# Antibody Fv variants against ribosome-binding factor A

Target, ribosome-binding factor A from Prochlorococcus marinus: MPNNFRLAKVSSLLKKEITLILQNDLENDLIRDYFVNISKIDLSGDLQHCKIYITSTAKETVRKEIVANLNTAKSFIRNNLGKRIEMRRVPEIIFKEDIVLDKGLSVLKLLDELKNKHQDKNYEDKDANS

Starting Fv (heavy chain H: and light chain L:, each numbered sequentially): VH: QVQLQESGPGLVKPSETLSLTCTVSGFSVSSYFWHWVRQAPGKGLEWLGVITPSGRPHYNTPFTSRLTISVDTSKNQFSLKLSSVTAADTAVYYCARYETANLDHWGQGTLVTVSS VL: EIVLTQSPDFQSVTPKEKVTITCRASQSVSLVLHWYQQKPDQSPKLLIKHASTLLSGIPSRFSGSGSGTDFTLTINSLEAEDAATYYCQQNDQNQRTFGQGTKLEIK

In silico complex, binder last:
Amino acid sequence: MPNNFRLAKVSSLLKKEITLILQNDLENDLIRDYFVNISKIDLSGDLQHCKIYITSTAKETVRKEIVANLNTAKSFIRNNLGKRIEMRRVPEIIFKEDIVLDKGLSVLKLLDELKNKHQDKNYEDKDANS
Amino acid sequence: QVQLQESGPGLVKPSETLSLTCTVSGFSVSSYFWHWVRQAPGKGLEWLGVITPSGRPHYNTPFTSRLTISVDTSKNQFSLKLSSVTAADTAVYYCARYETANLDHWGQGTLVTVSS
Amino acid sequence: EIVLTQSPDFQSVTPKEKVTITCRASQSVSLVLHWYQQKPDQSPKLLIKHASTLLSGIPSRFSGSGSGTDFTLTINSLEAEDAATYYCQQNDQNQRTFGQGTKLEIK
């Protein structure tokens, strides 16, 4: 209970401050041109490892370049994060594509198709899950 | 529309400090990354540094001990100071704005001559 | 520090000919490689961003290619107005560098 609440608060702080670094401290040409945003943060329970998931307007090949490019800037981002927040140890960070949304949408589409096949009376499933 | 105008003395004595100001119109100086670039006569472009929206400067490595870039939000200006100048610092100095992945707005440039 | 080395330093060219300029980075710059044109007594003008993306208003005879360390600017059919000095530029974590420049002159 208290650890999960603290983890959520630290994760929210990290997301906010890393977003500000990407906007105001790091001049990254790919971030600017492709509207890169942080969709979520996955912070380990010991606060030592942080996965940063990003989205953008870029196509798949450019998305991979964006992630690779951001990961070359990990030390810069950690140094700036250390100047912005008071933590004993700034977590190690790694950037990743947020592909979970795409998989989730594909799964939902498949489930809708299966529901339609099992409904003999041709009811449409109009439930909005979004 | 964005307009950039360099201003400052055109002549600076050796060992003194070169000081230039870029006046920005059309946008807030605190909302963008602002750059200084110079070009010695007959030579190529040399990036000097940038100041971020958060007010933090970053300098080209050879200049880290001599160069100061700062912002004055009340005047909507950013500036360059280069200390201990020599004849090698004679150049046209440009200010530039970063937008859309690159430096797409430049001032006209101002020649600064370092001479006795 | 990432060093950009252009080739050639200078080229005298005939109108309507194809011109190729190369830029090599000392380490990978991904797609973050941009091309500028500078005519005498003028400020530099951005032509191409991210190796190959032509800016609006730039003639289609200009093109760029490459990624990582090796990049090329091509002018397919040189016009007299293309006589200028061309620079590649990269950005790595708020550290920008220019190549040394390639001067094109008309024969």

Every structure and binding effect described here was predicted by computation, not measured.

## Trial 1: H:Y98G

H:Y98G was predicted to bind more weakly than the starting design. In CDR-H3, H:Tyr98 had rested against target Glu27, Asp29 and Arg32 and hydrogen-bonded to Asp29, whereas glycine only grazed Glu27. A new backbone hydrogen bond from H:Asn102 to target Asp29 apparently did not make up for the missing ring.

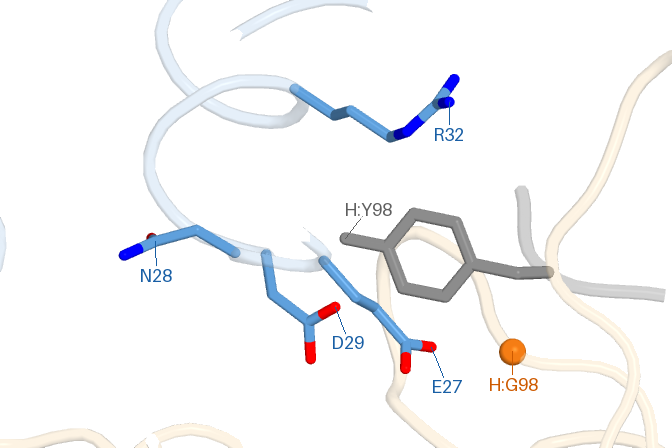
H:Y98G beside target Glu27, Asp29 and Arg32, with the old side chain gray, the new one orange and the target's residues blue. Dashes in these pictures mark polar contacts in a single prediction; only those that persist from model to model count as bonds in the text.

## Trial 2: L:N91K

Predicted affinity fell with L:N91K. In CDR-L3, asparagine had hydrogen-bonded to both the target's Glu27 backbone and Asp29. Lysine kept the backbone bond and added a salt bridge to Glu27, but gave up Asp29. Nearby L:Gln93 and L:Asn94 also lost contacts, suggesting that the longer side chain unsettled the loop despite its complementary charge.

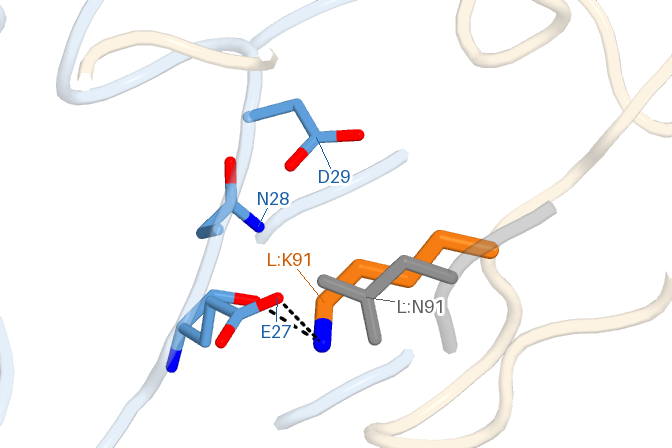
L:N91K beside target Glu27, Asn28 and Asp29.

## Trial 3: H:Y98F + L:Q93G

The pair H:Y98F + L:Q93G was expected to reduce affinity. Lacking the hydroxyl that had bonded to target Asp29, H:Phe98 made no lasting contact. L:Gly93 gave up glutamine's packing against target Leu26, Ala73 and Phe76 and its bond to the Thr72 backbone. Either loss could have been responsible.

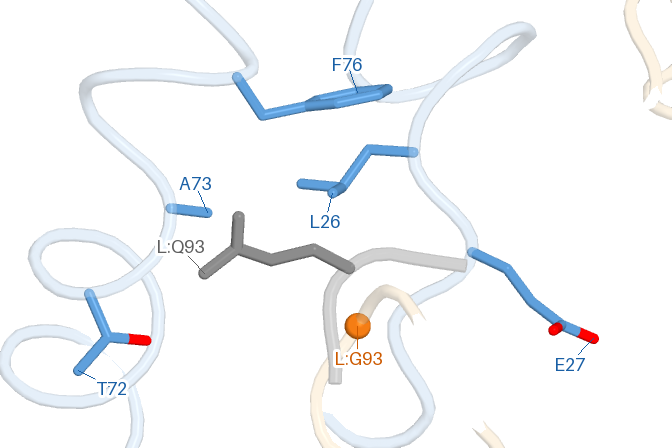
L:Q93G beside target Leu26, Thr72, Ala73 and Phe76.

## Trial 4: L:N94V

L:N94V made the design far less likely to bind, by the model. In CDR-L3, L:Asn94 had hydrogen-bonded to the target backbone at Asp25 and Glu27 while lying against Leu26 and Glu27. Valine's side chain cannot form such bonds, a plausible cause, although the variant could not be placed reliably on the target.

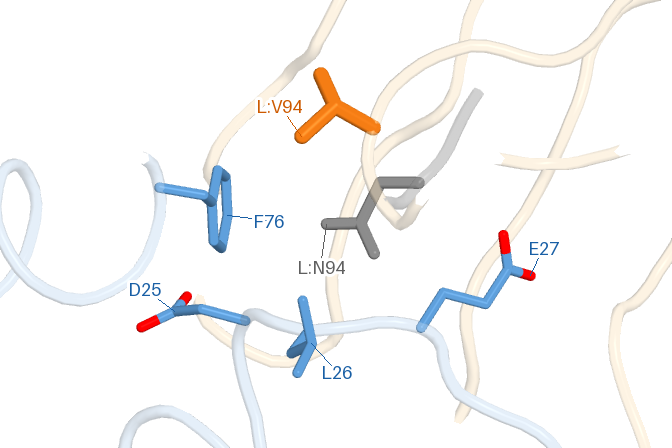
L:N94V with target Asp25, Leu26, Glu27 and Phe76.

## Trial 5: H:R56N + H:Y98G

Together, H:R56N + H:Y98G left predicted affinity about level, and the start remained the current lead. In CDR-H2, H:Asn56 replaced a salt bridge to target Asp25 with a hydrogen bond and removed a positive charge near target Arg84. H:Gly98 again made little contact. Since H:Y98G alone had been unfavorable, H:R56N seemed to offset it, perhaps by easing repulsion.

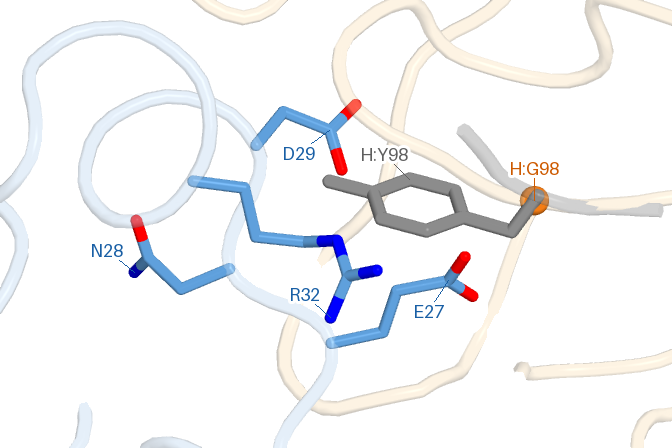
H:Y98G beside target Glu27, Asp29 and Arg32.

## Trial 6: L:Q93N

L:Q93N was predicted to bind more tightly and became the current lead. Shorter by one methylene, asparagine still lay against target Leu26 and Ala73 but no longer reached Phe76. It exchanged the bond to the Thr72 backbone for hydrogen bonds to Asn28 and Thr72, so the shorter amide may have fitted this partly polar site better.

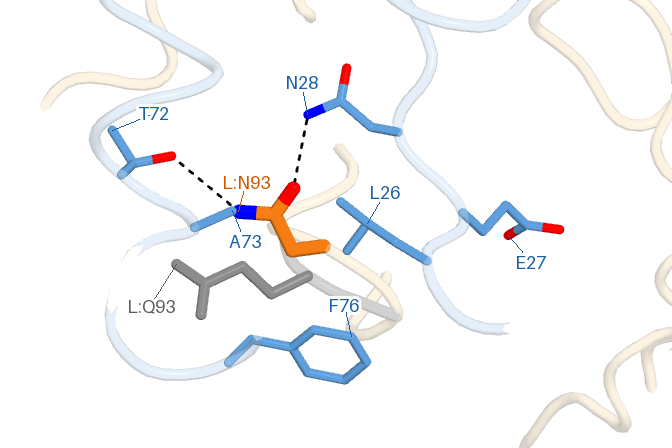
L:Q93N among target Leu26, Asn28, Thr72 and Ala73.

## Trial 7: H:F33Y

Predicted affinity hardly moved with H:F33Y, and the current lead stood. This CDR-H1 ring already covered target Asp25 through Glu27. Tyrosine added hydrogen bonds to Arg32 and the backbone of Gln23, Asp25 and Leu26. The cost of burying a hydroxyl, or packing lost at H:Tyr98 and L:His50, may have cancelled the gain.

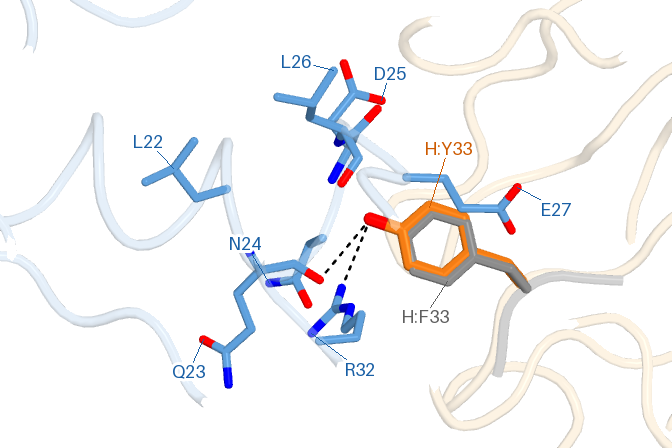
H:F33Y beside target Gln23 through Glu27 and Arg32.

## Trial 8: L:D92Q

L:D92Q was about as likely to bind as the current lead, by the model, and was not kept. Aspartate had only brushed target Thr72, and glutamine only brushed Asn69 and Thr72. This CDR-L3 position seemed too peripheral for the loss of its charge to matter.

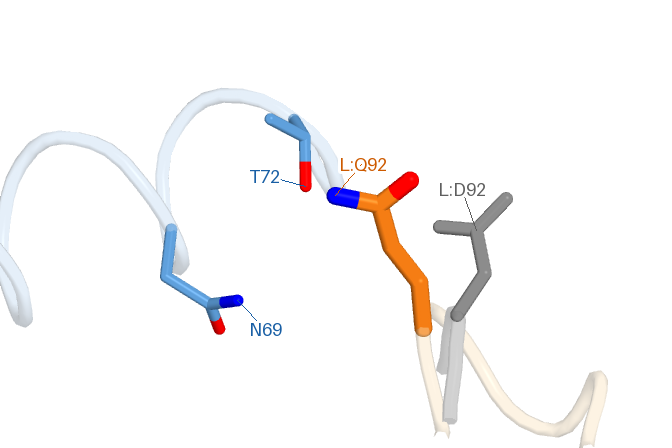
L:D92Q near target Asn69 and Thr72.

## Trial 9: L:V32N

L:V32N made no appreciable difference to predicted affinity and was set aside. In CDR-L1, valine had sat against target Asp29 and Leu30. Asparagine hydrogen-bonded to Asn28, Asn69 and the Leu30 backbone, but H:Thr52, H:Ser54 and L:Asn91 lost hydrogen bonds, suggesting an even trade across the interface.

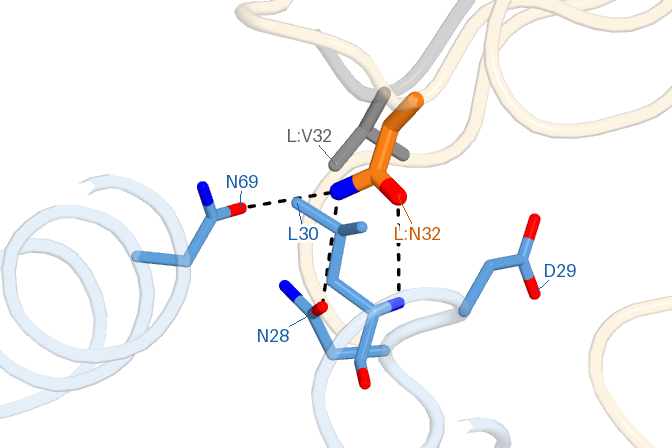
L:V32N beside target Asn28, Asp29, Leu30 and Asn69.

## Trial 10: L:N93V + L:R96H

With L:N93V + L:R96H, predicted affinity fell. L:Val93 touched target Ala73 and Phe76 but lacked the bonds to Asn28 and Thr72. In the same loop, L:His96 offered only a hydrogen bond to target Glu27, where arginine had formed salt bridges with Glu27 and Asp29. Losing a cation beside these acids was plausibly costly, though neither change was tested alone.

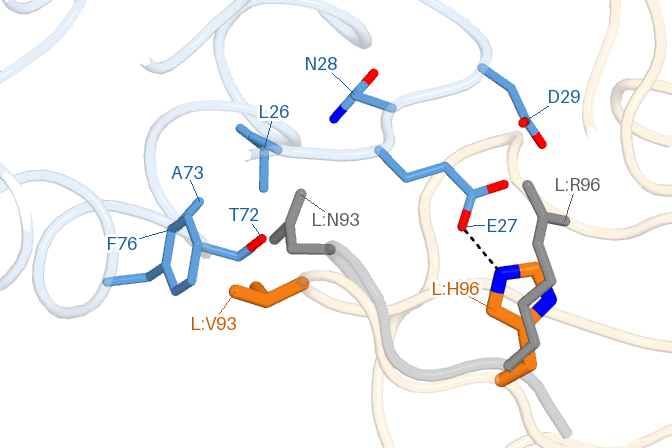
L:N93V + L:R96H with target Glu27, Asp29, Ala73 and Phe76.

## Trial 11: L:T53I + L:N93L

L:T53I + L:N93L was predicted to bind about as tightly as the current lead, which stayed. In CDR-L2, L:Ile53 skimmed target Asp33 and Tyr34, where threonine had made no persistent contact. L:Leu93 retained only the packing against target Ala73. Unless isoleucine compensated, the hydrogen bonds of L:Asn93 were apparently replaceable.

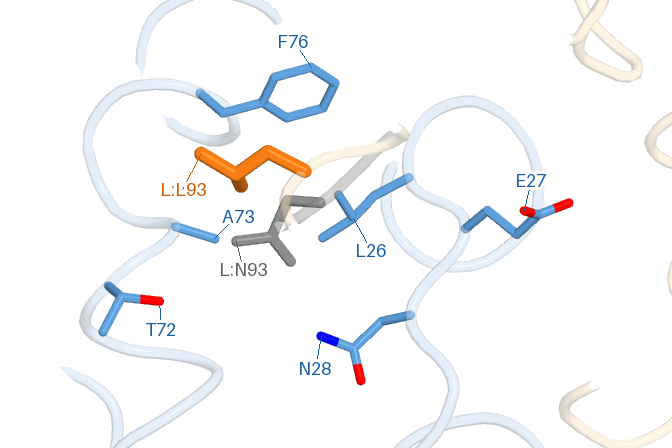
L:N93L among target Leu26, Asn28, Thr72 and Ala73.

## Trial 12: H:A101E

Predicted affinity rose with H:A101E, which joined L:Q93N in the current lead. In CDR-H3, alanine had touched target Asp33, while glutamate found no stable partner. L:Leu31 gained packing against target Val62, but H:Tyr98 lost contacts with target Glu27, Asp29 and Arg32. These contacts did not explain the improvement.

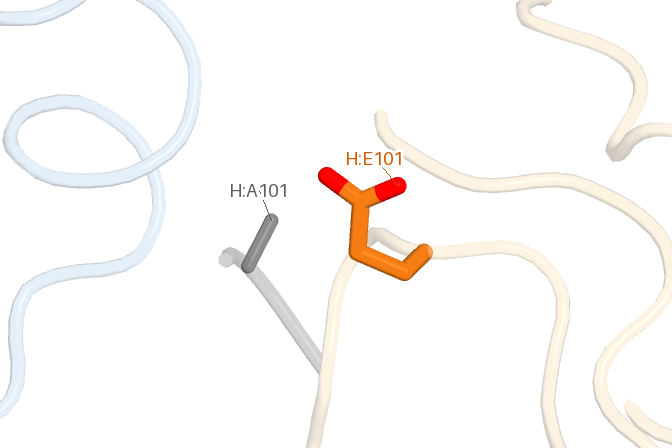
H:A101E, with the old binder laid onto the new pose and no target residue close enough to draw.

## Trial 13: L:T53E

L:T53E was expected to reduce affinity sharply. Threonine had no regular contact to lose, and the variant gave no trustworthy model of the complex. Because isoleucine here had approached target Asp33 and been tolerated, repulsion between glutamate and that acid was a possible but unconfirmed cause.

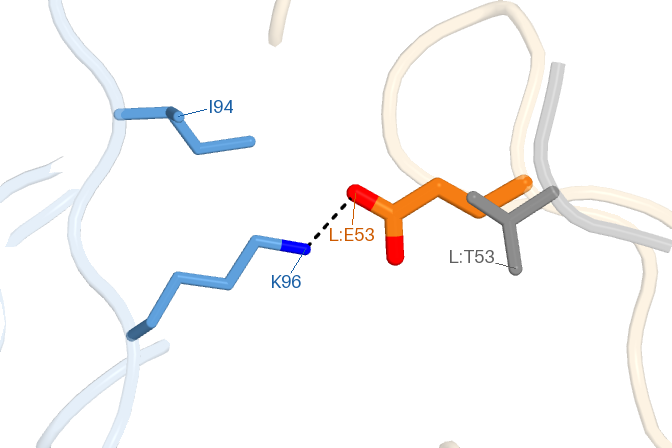
L:T53E, with the old binder laid onto the new pose and target Ile94 and Lys96 drawn.

## Trial 14: H:P53H

H:P53H was predicted to bind much more weakly. In CDR-H2, proline had rested on target Asn24, whereas histidine made only glancing contact with Gln23, Asn24 and Arg32. Neighboring H:Ser54 lost its hydrogen bonds to the Asn24 backbone, suggesting that proline's rigidity had held the loop in position.

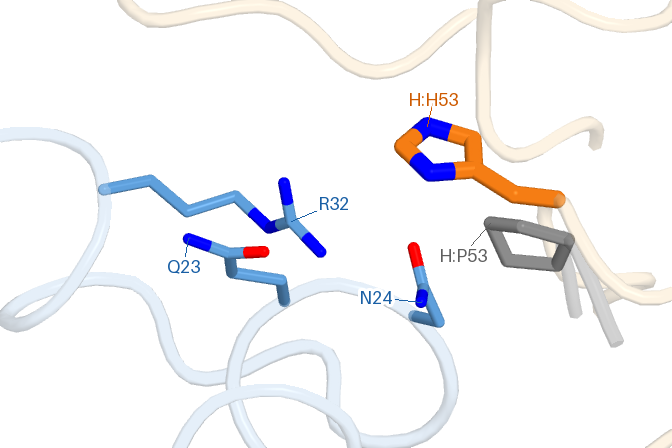
H:P53H near target Gln23, Asn24 and Arg32.

## Trial 15: H:F33Y

On the current lead, now carrying H:Glu101, H:F33Y made predicted affinity fall steeply. Tyrosine again bonded to the target backbone at Gln23, Asp25 and Leu26, but lost phenylalanine's packing against Asn24 and Asp25. H:Pro53 and H:Ser54 also lost their hold on target Asn24, which may explain why a change that was neutral in trial 7 was costly here.

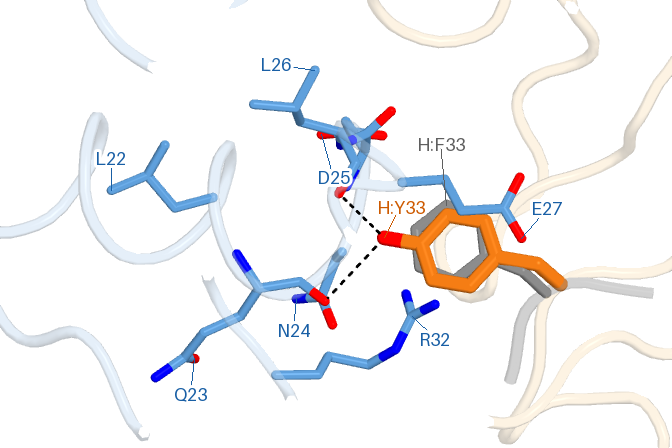
H:F33Y beside target Gln23 through Glu27 and Arg32.

## Trial 16: H:F33Y + H:H58Y

H:F33Y + H:H58Y was slightly more likely to bind, by the model, and both changes entered the current lead. H:Tyr33 made the same backbone bonds while preserving the packing against target Asn24 and Asp25. In CDR-H2, H:Tyr58 lay against target Phe76 as histidine had, and L:Asn94 now touched that ring too. Comparison with trial 15 suggested that H:Tyr58 helped accommodate H:Tyr33, although H:H58Y was never tested alone.

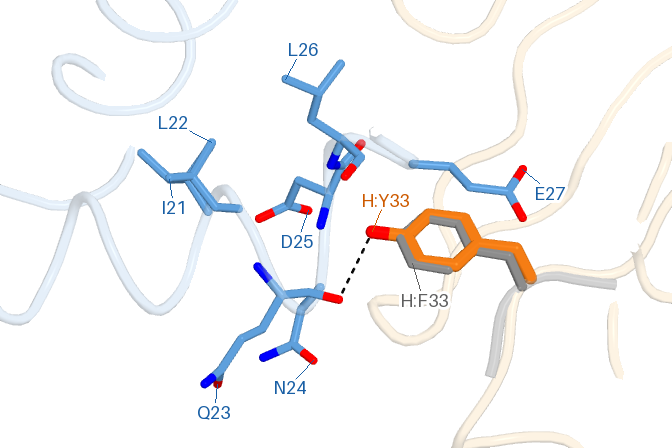
H:F33Y beside target Ile21 through Glu27.

## Trial 17: H:T52H

A large fall in predicted affinity followed H:T52H. Like threonine, histidine at this CDR-H2 position touched target Asp25, and it added a bond to the Asn24 backbone. However, H:Tyr33 lost its packing against both residues and its bond to the Asp25 backbone. The bulkier side chain probably crowded the tyrosine.

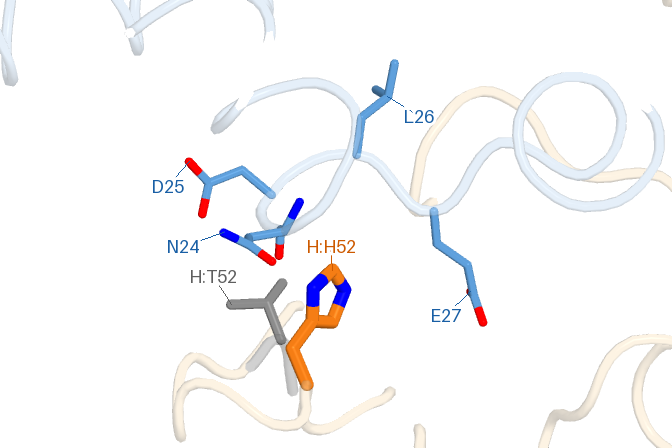
H:T52H beside target Asn24 through Glu27.

## H:F33Y + H:H58Y + H:A101E + L:Q93N

The best design overall came from trial 16 and carried these four changes. It was predicted to bind far more tightly than the start, with a confidently modelled interface.

Its sequence: VH: QVQLQESGPGLVKPSETLSLTCTVSGFSVSSYYWHWVRQAPGKGLEWLGVITPSGRPYYNTPFTSRLTISVDTSKNQFSLKLSSVTAADTAVYYCARYETENLDHWGQGTLVTVSS VL: EIVLTQSPDFQSVTPKEKVTITCRASQSVSLVLHWYQQKPDQSPKLLIKHASTLLSGIPSRFSGSGSGTDFTLTINSLEAEDAATYYCQQNDNNQRTFGQGTKLEIK

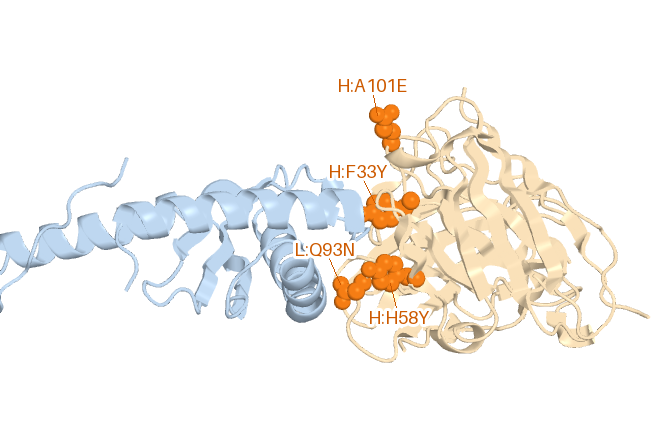
The whole final complex, with the target pale blue, the binder pale orange and side chains that differ from the start as orange spheres.

## What the predictions favored

The predictions favored a binder that gripped the target from Gln23 to Asp33 through both its backbone and its acidic side chains. Hydrogen-bond donors and cations met the acids: H:His35 and L:Arg96 at target Glu27; L:His34, L:Asn91 and L:Arg96 at Asp29; and L:Lys49 and L:His50 at Asp33. Short amides suited CDR-L3, with L:Asn91 and L:Asn94 bonding to the target backbone and L:Asn93 fitting beside target Thr72 and Ala73.

On the heavy chain, the predictions favored compact H:Thr52 and H:Pro53 beside target Asn24 and Asp25, with an aromatic ring at H:33. Tyrosine there was an improvement only alongside H:Tyr58, which faced target Phe76. Glutamate was preferred to alanine at H:101 for no evident structural reason.

The changes to avoid, by the model, were valine at L:94, lysine at L:91, glutamate at L:53, histidine at H:52 or H:53, and glycine alone at H:98. Extra hydrogen bonds tended to bring no predicted benefit when neighboring residues lost their contacts in exchange.